Point mutations in a minibinder against an MmcQ-like protein

The starting design was a helical minibinder of 76 residues that lay against strands and loops of its target, an MmcQ-like protein. All structures were modeled, and every effect on binding is a prediction drawn from them, not a measurement.

Target sequence: MTLTILNDYCLSFKGALKEYPFDDTTAVYKVGNKIFALIDEERNPPRINLKCDPYYARELRELYENVTAGYHMNKKHWNTIICDRNLEDALILGWIDDSYELVYKGLSQKMKAFISNS

Starting design: MTLEEIVKRLVKMDREDMKKEIRKILKEVEKKHPNVDLDDIDEILDLVDYFIDKYGKISEEILLKPLKYFMDIANQ

Modelled complex:
């Protein structure tokens, strides 16, 4: 997995925006003013932080040693995924899908309508 | 007390005490501002952990930015 593929995939979602709001090397990807992905661009291999349902996040951490806890294990939380060659790209892209959908479904109906029409 | 003054105090705390204090402060803001919720607070705490993991500690400059980000959303 490369940083370019991660960036391009995150930006492929409807309404996705990229910013560097906190430091110069942490890429923040947002939909409707909510963060769905966060990449530390200084890491090699790349690391992407994704929102995940707390129950599913725990299962992923048990199945994949490349997946570690962000902070809170019992709520919507960030998982950190180390995107090395031992982890299939398709799994990582699917987890990006899941993070975007989790964040998107939590937006107001007005915000969802706004994003759909832009 | 200004956000800058609060941040100076917070960065002196260990990670767990810092996060408890941030949660307390932001819950008081959330009570008065319908534009933020408990998920927004958890996001700030996750950013604190991220930056501590990235840099080994969190500086005043770096901690101030997520807190300003939260306050900007709350006040829109």
């Amino acid at each position: 997995m490369t940083l370019t593929i991660l960036n391009d995939y995150c930006l492929s979602f409807k309404g996705a925006l990229k910013e560097y709001p906190f430091d110069d090397t942490t890429a923040v990807y947002k939909v409707g003013n909510k963060i769905f992905a966060l990449i530390d661009e200084e890491r090699n291999p790349p690391r992407i932080n994704l929102k995940c349902d707390p129950y599913y996040a725990r299962e992923l951490r048990e199945l994949y040693e490349n997946v570690t806890a962000g902070y809170h294990m019992n709520k919507k939380h960030w998982n950190t995924i180390i995107c090395d060659r031992n982890l299939e790209d398709a799994l990582i892209l699917g987890w990006i899908d899941d993070s975007y959908e989790l964040v998107y479904k939590g937006l107001s109906q007005k915000m969802k309508a706004f994003i759909s029409n832009s | 007390m200004t956000l800058e003054e609060i941040v100076k105090r917070l960065v002196k705390m260990d990670r767990e005490d810092m996060k408890k204090e941030i949660r307390k402060i932001l819950k008081e803001v959330e009570k008065k501002h319908p534009n933020v919720d408990l998920d927004d607070i958890d996001e700030i705490l996750d950013l604190v952990d991220y930056f501590i993991d990235k840099y080994g500690k969190i500086s005043e400059e770096i901690l101030l930015k997520p807190l300003k980000y939260f306050m900007d959303i709350a006040n829109q």

Helix 3 of the binder supplied most of the interface. Its Tyr50 rested on target Thr26, Leu38 and Asp40, while its Lys54 formed salt bridges with an acidic cluster of target Asp23, Asp40 and Glu42. Binder Leu47 and Phe51 gathered around target Phe22, together with Lys65, Pro66 and Tyr69 from helix 4. Each new design was made from, and compared with, the best so far, called the incumbent.

1. With R15E applied, predicted binding to the target was roughly maintained. Neither arginine nor glutamate at this helix 2 position held a steady target contact, which may explain why the charge reversal was tolerated despite some shifts in the contacts of helix 3. The starting design remained the incumbent.

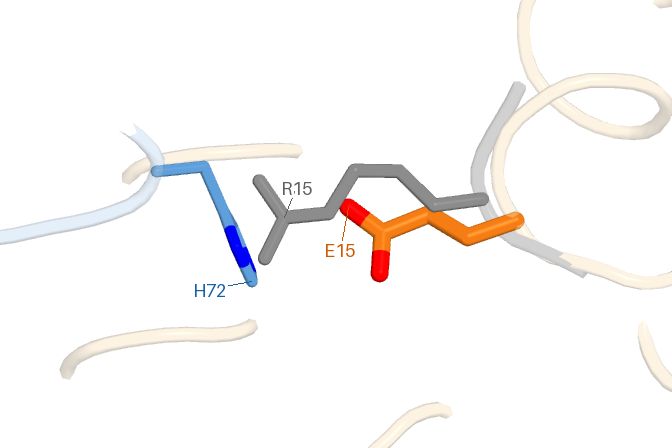
R15E near target His72, with the old binder laid onto the new pose, the old side chain in gray, the new one in orange and the target residue in blue. Here and below, any dashes link polar atoms that lie close in one sampled model; the text counts only contacts that most of the models share.

2. Under D14N, modeled binding was essentially unaffected. This binder loop residue had no lasting contact with the target, whether charged or neutral. Binder Asp49 lost its packing on target Tyr71 at little apparent cost, and the mutation was not kept.

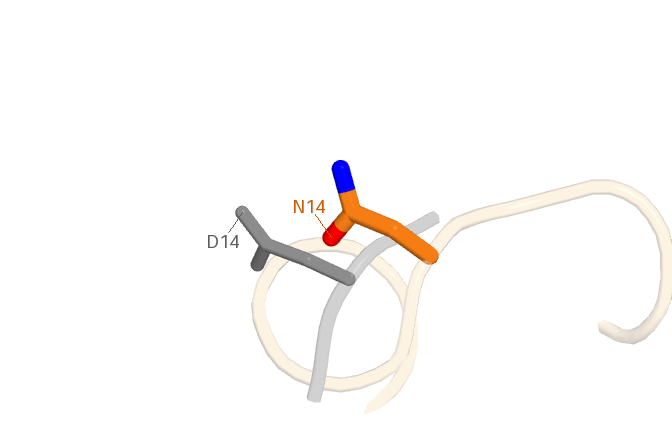
D14N, with no target residue close enough to be drawn.

3. Y50H made predicted binding weaker. Tyr50 in helix 3 had hydrogen-bonded to target Thr26 and lain across target Thr26, Leu38 and Asp40, whereas histidine reached only Leu38. The smaller ring probably covered too little of this strand surface, and new contacts by binder Glu43 and Tyr69 did not make up the difference.

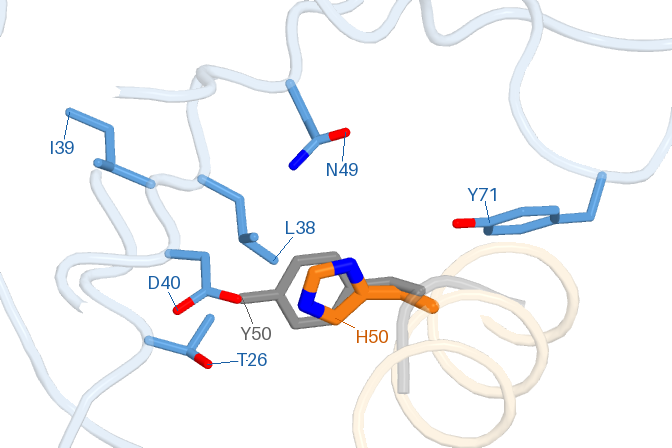
Y50H with target Thr26, Leu38, Asp40 and neighboring residues.

4. For I62E, the computed consequence was that binding worsened. Ile62 in helix 4 had only grazed target Phe22 and Asp23, and glutamate made no steady contact. A negative charge near target Asp23 may have been unfavorable. Elsewhere, binder Lys54 lost its salt bridge to target Glu42, and binder Asp49 its packing on target Tyr71.

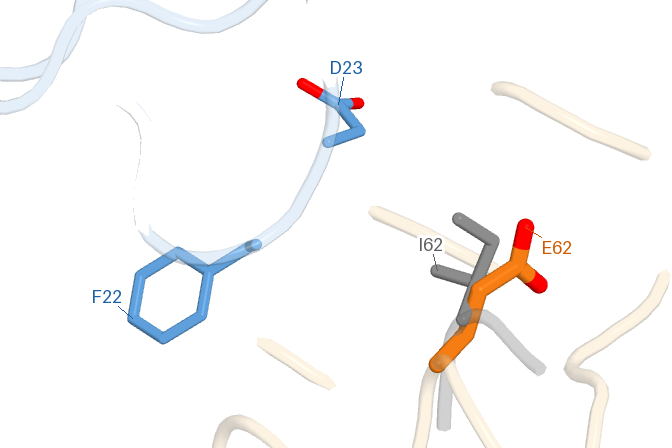
I62E beside target Phe22 and Asp23.

5. With F51H applied, binding was predicted to be greatly reduced. Phe51 in helix 3 had packed against target Phe22 and Asp23. The mutant could not be placed reliably on the target, so its contacts were unknown, but a smaller, more polar ring plausibly made a poor partner for target Phe22.

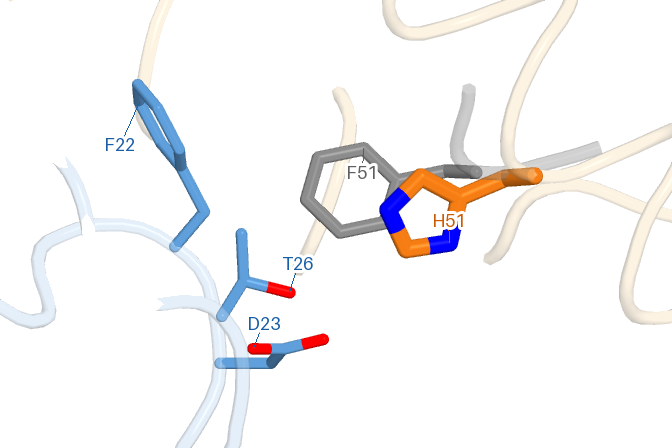
F51H laid onto the earlier design's pose, with target Phe22, Asp23 and Thr26.

6. Under K54H, predicted binding was far worse. Besides pairing with the acidic cluster, Lys54 in helix 3 had hydrogen-bonded to target Thr25 and Thr26. No dependable pose emerged for the mutant. Histidine is shorter and mostly uncharged at neutral pH, so it probably lacked both the reach and the charge that suited this site.

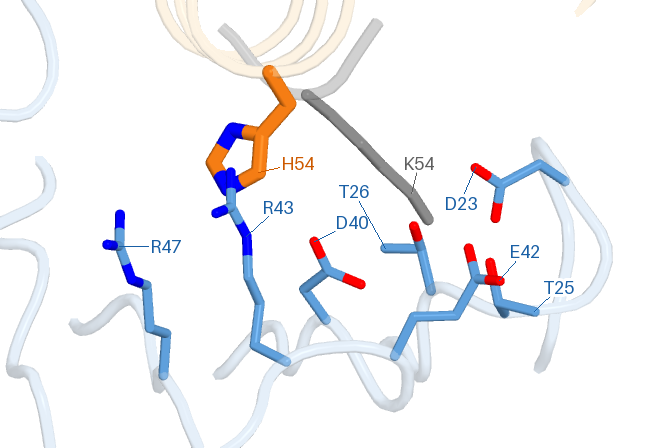
K54H laid onto the earlier design's pose, with target residues including Asp23, Thr25, Thr26, Asp40 and Glu42.

7. Y55D made modeled binding much weaker. Tyr55 in helix 3 had formed a hydrogen bond with target Asp23, and the mutant's position on the target was uncertain. A short, negative side chain would likely forfeit that bond and be repelled by the same target residue.

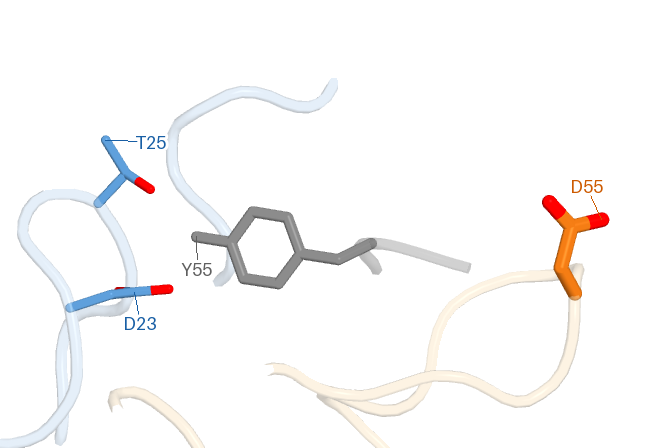
Y55D laid onto the earlier design's pose, with target Asp23 and Thr25.

8. For D49E, the prediction was that binding improved. Both side chains at this helix 3 position packed against target Tyr71, with glutamate carrying the same charge one methylene farther out. Binder Asp42 gained a hydrogen bond to target Asn74, and binder Asp46 and Phe51 gained packing on target Tyr71 and Thr26, respectively. Binder Tyr50, however, lost its contacts with target Thr26 and Asp40. The benefit may therefore have come from a resettling of the helix. This design became the incumbent.

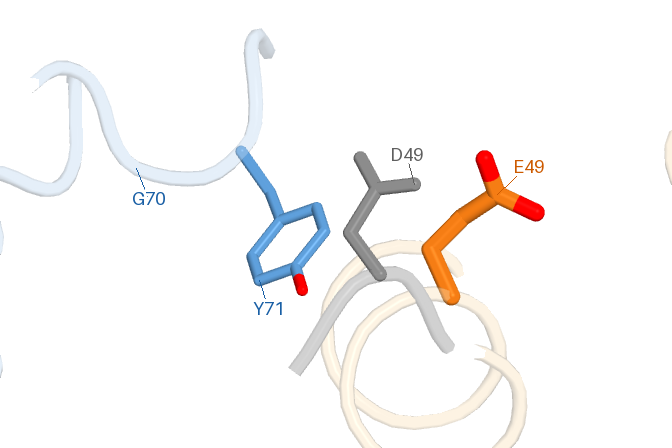
D49E beside target Gly70 and Tyr71.

9. With K65F applied to the D49E incumbent, expected binding was sharply reduced. Lys65 in helix 4 had lain against target Phe22, whereas phenylalanine met target Pro21. Although some packing was gained elsewhere, binder Asp37, Asp42 and Glu43 lost contacts with target Lys34, Asn74 and Ile35, respectively. These distant losses suggested that the bulky ring had altered how the binder sat.

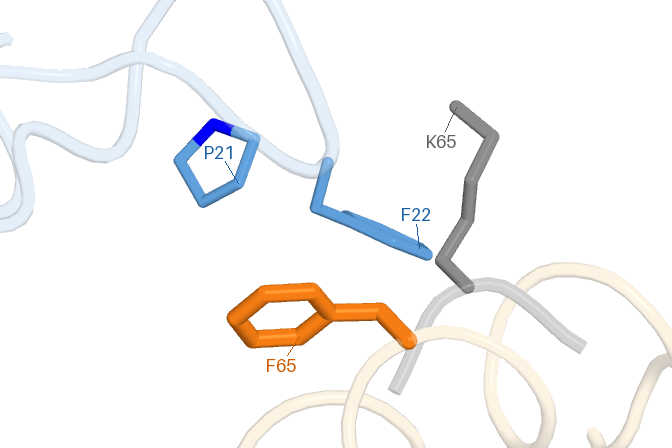
K65F beside target Pro21 and Phe22.

10. Under F51W, computed binding was far worse. In the incumbent, Phe51 of helix 3 touched target Phe22 and Thr26. Tryptophan kept those contacts, extended to target Asp23 and Leu38, and hydrogen-bonded to Asp23, while binder Asp42 lost its bond to target Asn74. The contacts did not explain so large a decline. Taken with F51H, the result suggested a site closely matched to phenylalanine.

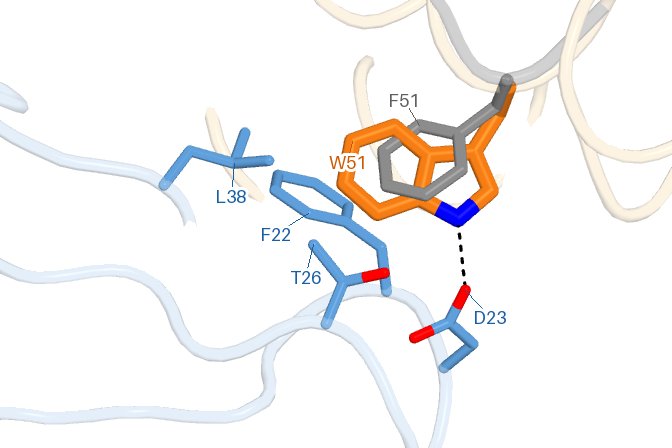
F51W with target Phe22, Asp23, Thr26 and Leu38.

11. P66I made predicted binding little different. Proline and isoleucine at this helix 4 position both rested on target Phe22, so either nonpolar side chain appeared adequate. Binder Tyr50 and Phe51 gained packing while binder Asp37 and Glu43 lost contacts, and the incumbent stood.

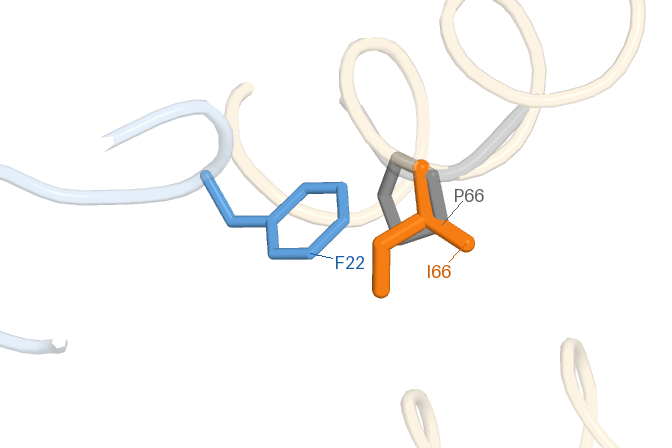
P66I beside target Phe22.

12. For K65N, the modeled result was that binding held. Asparagine preserved the packing of this helix 4 position on target Phe22 and added a hydrogen bond to that residue's backbone. Binder Asp42 and Asp46 lost contacts with target Asn74 and Tyr71, perhaps offsetting the gain. The mutation was not carried forward.

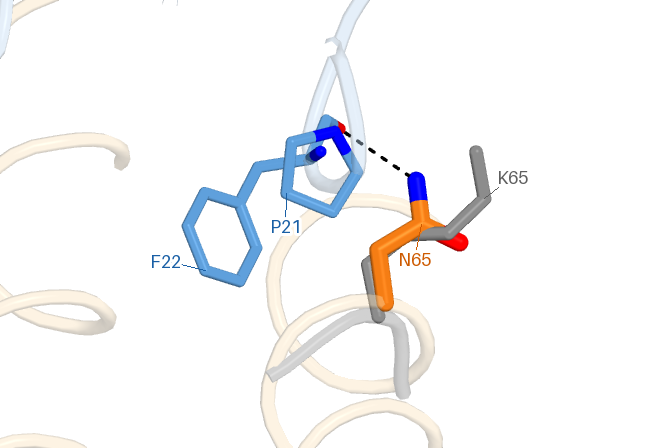
K65N beside target Pro21 and Phe22.

13. With R23I applied, predicted binding was reduced. Neither residue at this helix 2 position engaged the target steadily, so the contacts offered no explanation. An effect on the binder's own fold or charge was possible.

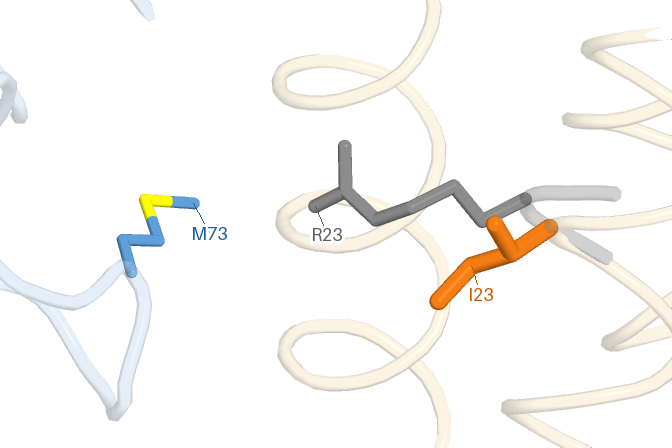
R23I with target Met73.

14. Under D46M, binding was predicted to be better. Asp46 in helix 3 had packed against target Tyr71 and Trp78, whereas methionine lay against target Leu38 and Trp78. A flexible, nonpolar side chain probably suited these hydrophobic strand residues better than a carboxylate did. Binder Tyr50 recovered its hydrogen bond and packing with target Thr26, and binder Asp39 replaced Glu43 as the salt-bridge partner of target Lys51. The contacts of binder Asp42 with target Asn74 and binder Glu49 with target Tyr71 were lost. D46M+D49E became the incumbent.

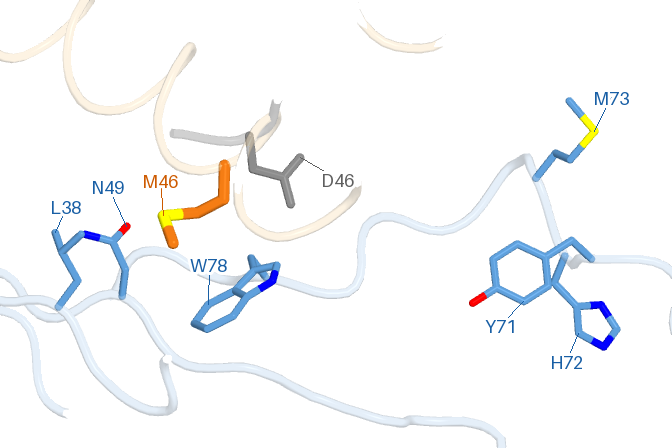
D46M with target Leu38, Tyr71, Trp78 and neighboring residues.

15. K65N, now added to D46M+D49E, made predicted binding much weaker. In this incumbent, Lys65 of helix 4 hydrogen-bonded to the backbone of target Phe22, whereas asparagine had no stable contact. Binder Tyr69 also lost its packing on target Pro21, and gains by binder Glu49 and Lys54 did not compensate. The same mutation had been tolerated in design 12, which suggested that D46M had changed how helix 4 met this target loop.

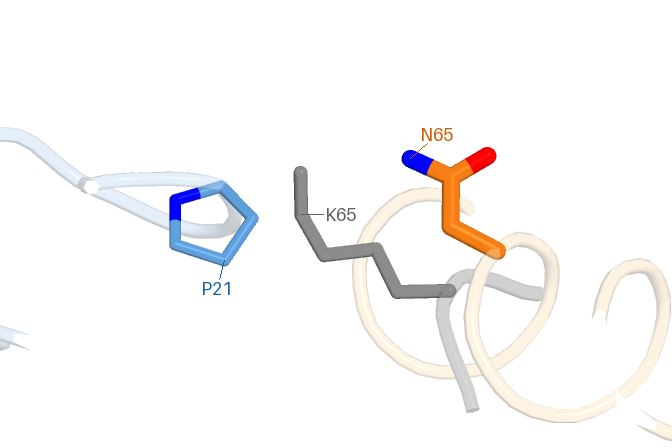
K65N near target Pro21, with the old binder laid onto the new pose.

16. For D53E, the computed outcome was that binding stayed about the same. Asp53 in helix 3 had made a backbone hydrogen bond to target Arg43, and the longer glutamate instead formed a salt bridge with target Arg47. The exchange of polar contacts appeared roughly even, and the incumbent was retained.

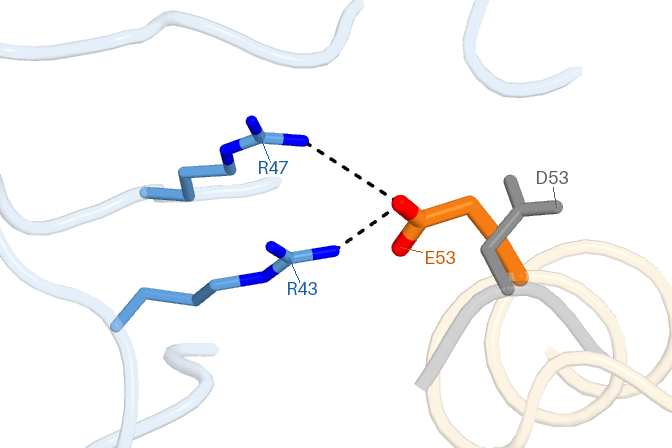
D53E with target Arg43 and Arg47.

17. With L64A applied, modeled binding was reduced. Neither leucine nor alanine at this helix 4 position had a persistent target contact, so the interface did not account for the decline. Shortening the side chain may have loosened packing within the binder.

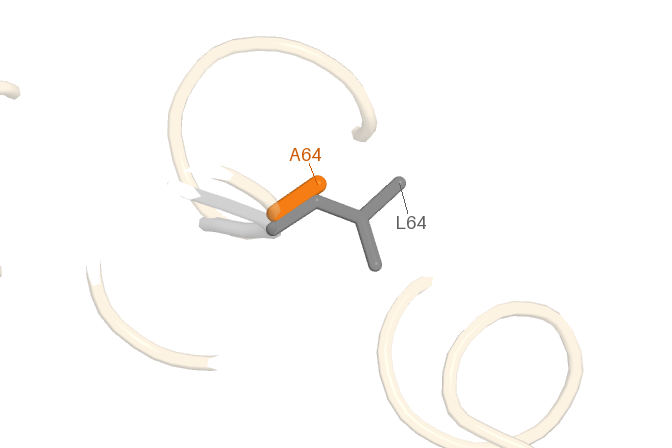
L64A, with no target residue near enough to be shown.

18. Under L38E, predicted binding was largely unaffected. Binder position 38, in helix 3, made no steady contact with the target before or after the mutation, which was consistent with its tolerating a charge. The mutation was not adopted.

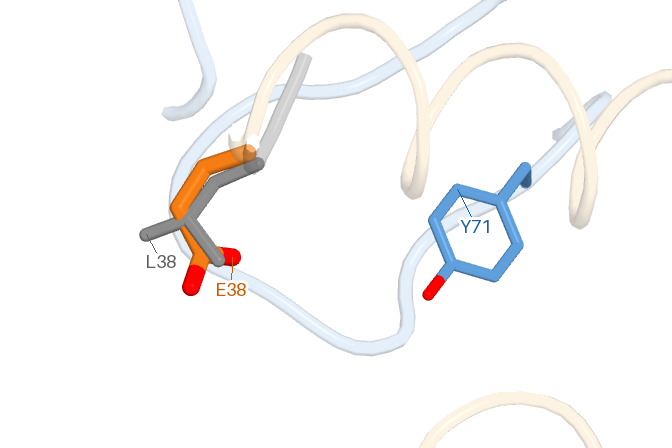
The binder mutation L38E with target Tyr71.

The best design overall was design 14, D46M+D49E. Its predicted binding was far better than that of the starting design, and its interface was modeled with confidence.

Final design: MTLEEIVKRLVKMDREDMKKEIRKILKEVEKKHPNVDLDDIDEILMLVEYFIDKYGKISEEILLKPLKYFMDIANQ

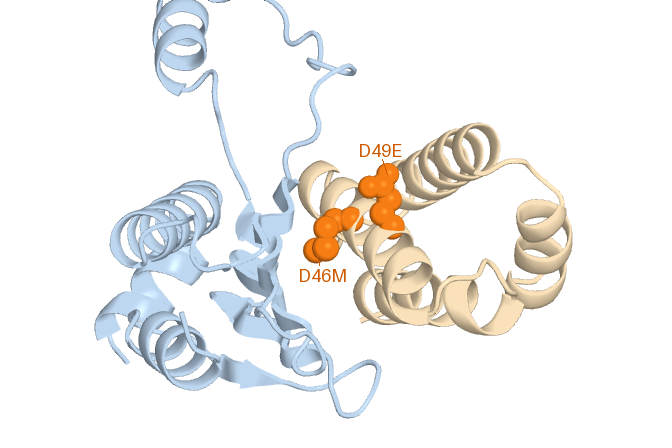
The whole final complex, with the target in pale blue, the binder in pale orange and the side chains changed by D46M+D49E as orange spheres.

Taken together, the predictions favored a binder whose helix 3 matched both the nonpolar and the acidic parts of the site. On the nonpolar side, they favored methionine over aspartate at binder position 46, against target Leu38 and Trp78. They also favored tyrosine at 50, spanning target Thr26, Leu38 and Asp40, and phenylalanine at 51, against target Phe22. On the acidic side, they favored a long, positive lysine at 54 for target Asp40 and Glu42, and a hydrogen-bonding tyrosine at 55 for target Asp23. Glutamate was preferred to aspartate at binder position 49, although it had no steady target contact in the final design, and lysine was the safest choice at 65, beside the backbone of target Phe22. Binder Leu47 and Tyr69 packed against that same phenylalanine, binder Glu43 met target Ile35, and binder Asp37, Asp39 and Asp40 paired with target Lys34 or Lys51, but none of these positions was varied.

The predictions disfavored histidine at binder positions 50, 51 and 54, tryptophan at 51, and acidic residues at 55 or 62, near target Asp23. At binder position 65 they disfavored phenylalanine and, once Met46 was present, asparagine. They also weighed against R23I and L64A, even though neither position held the target directly.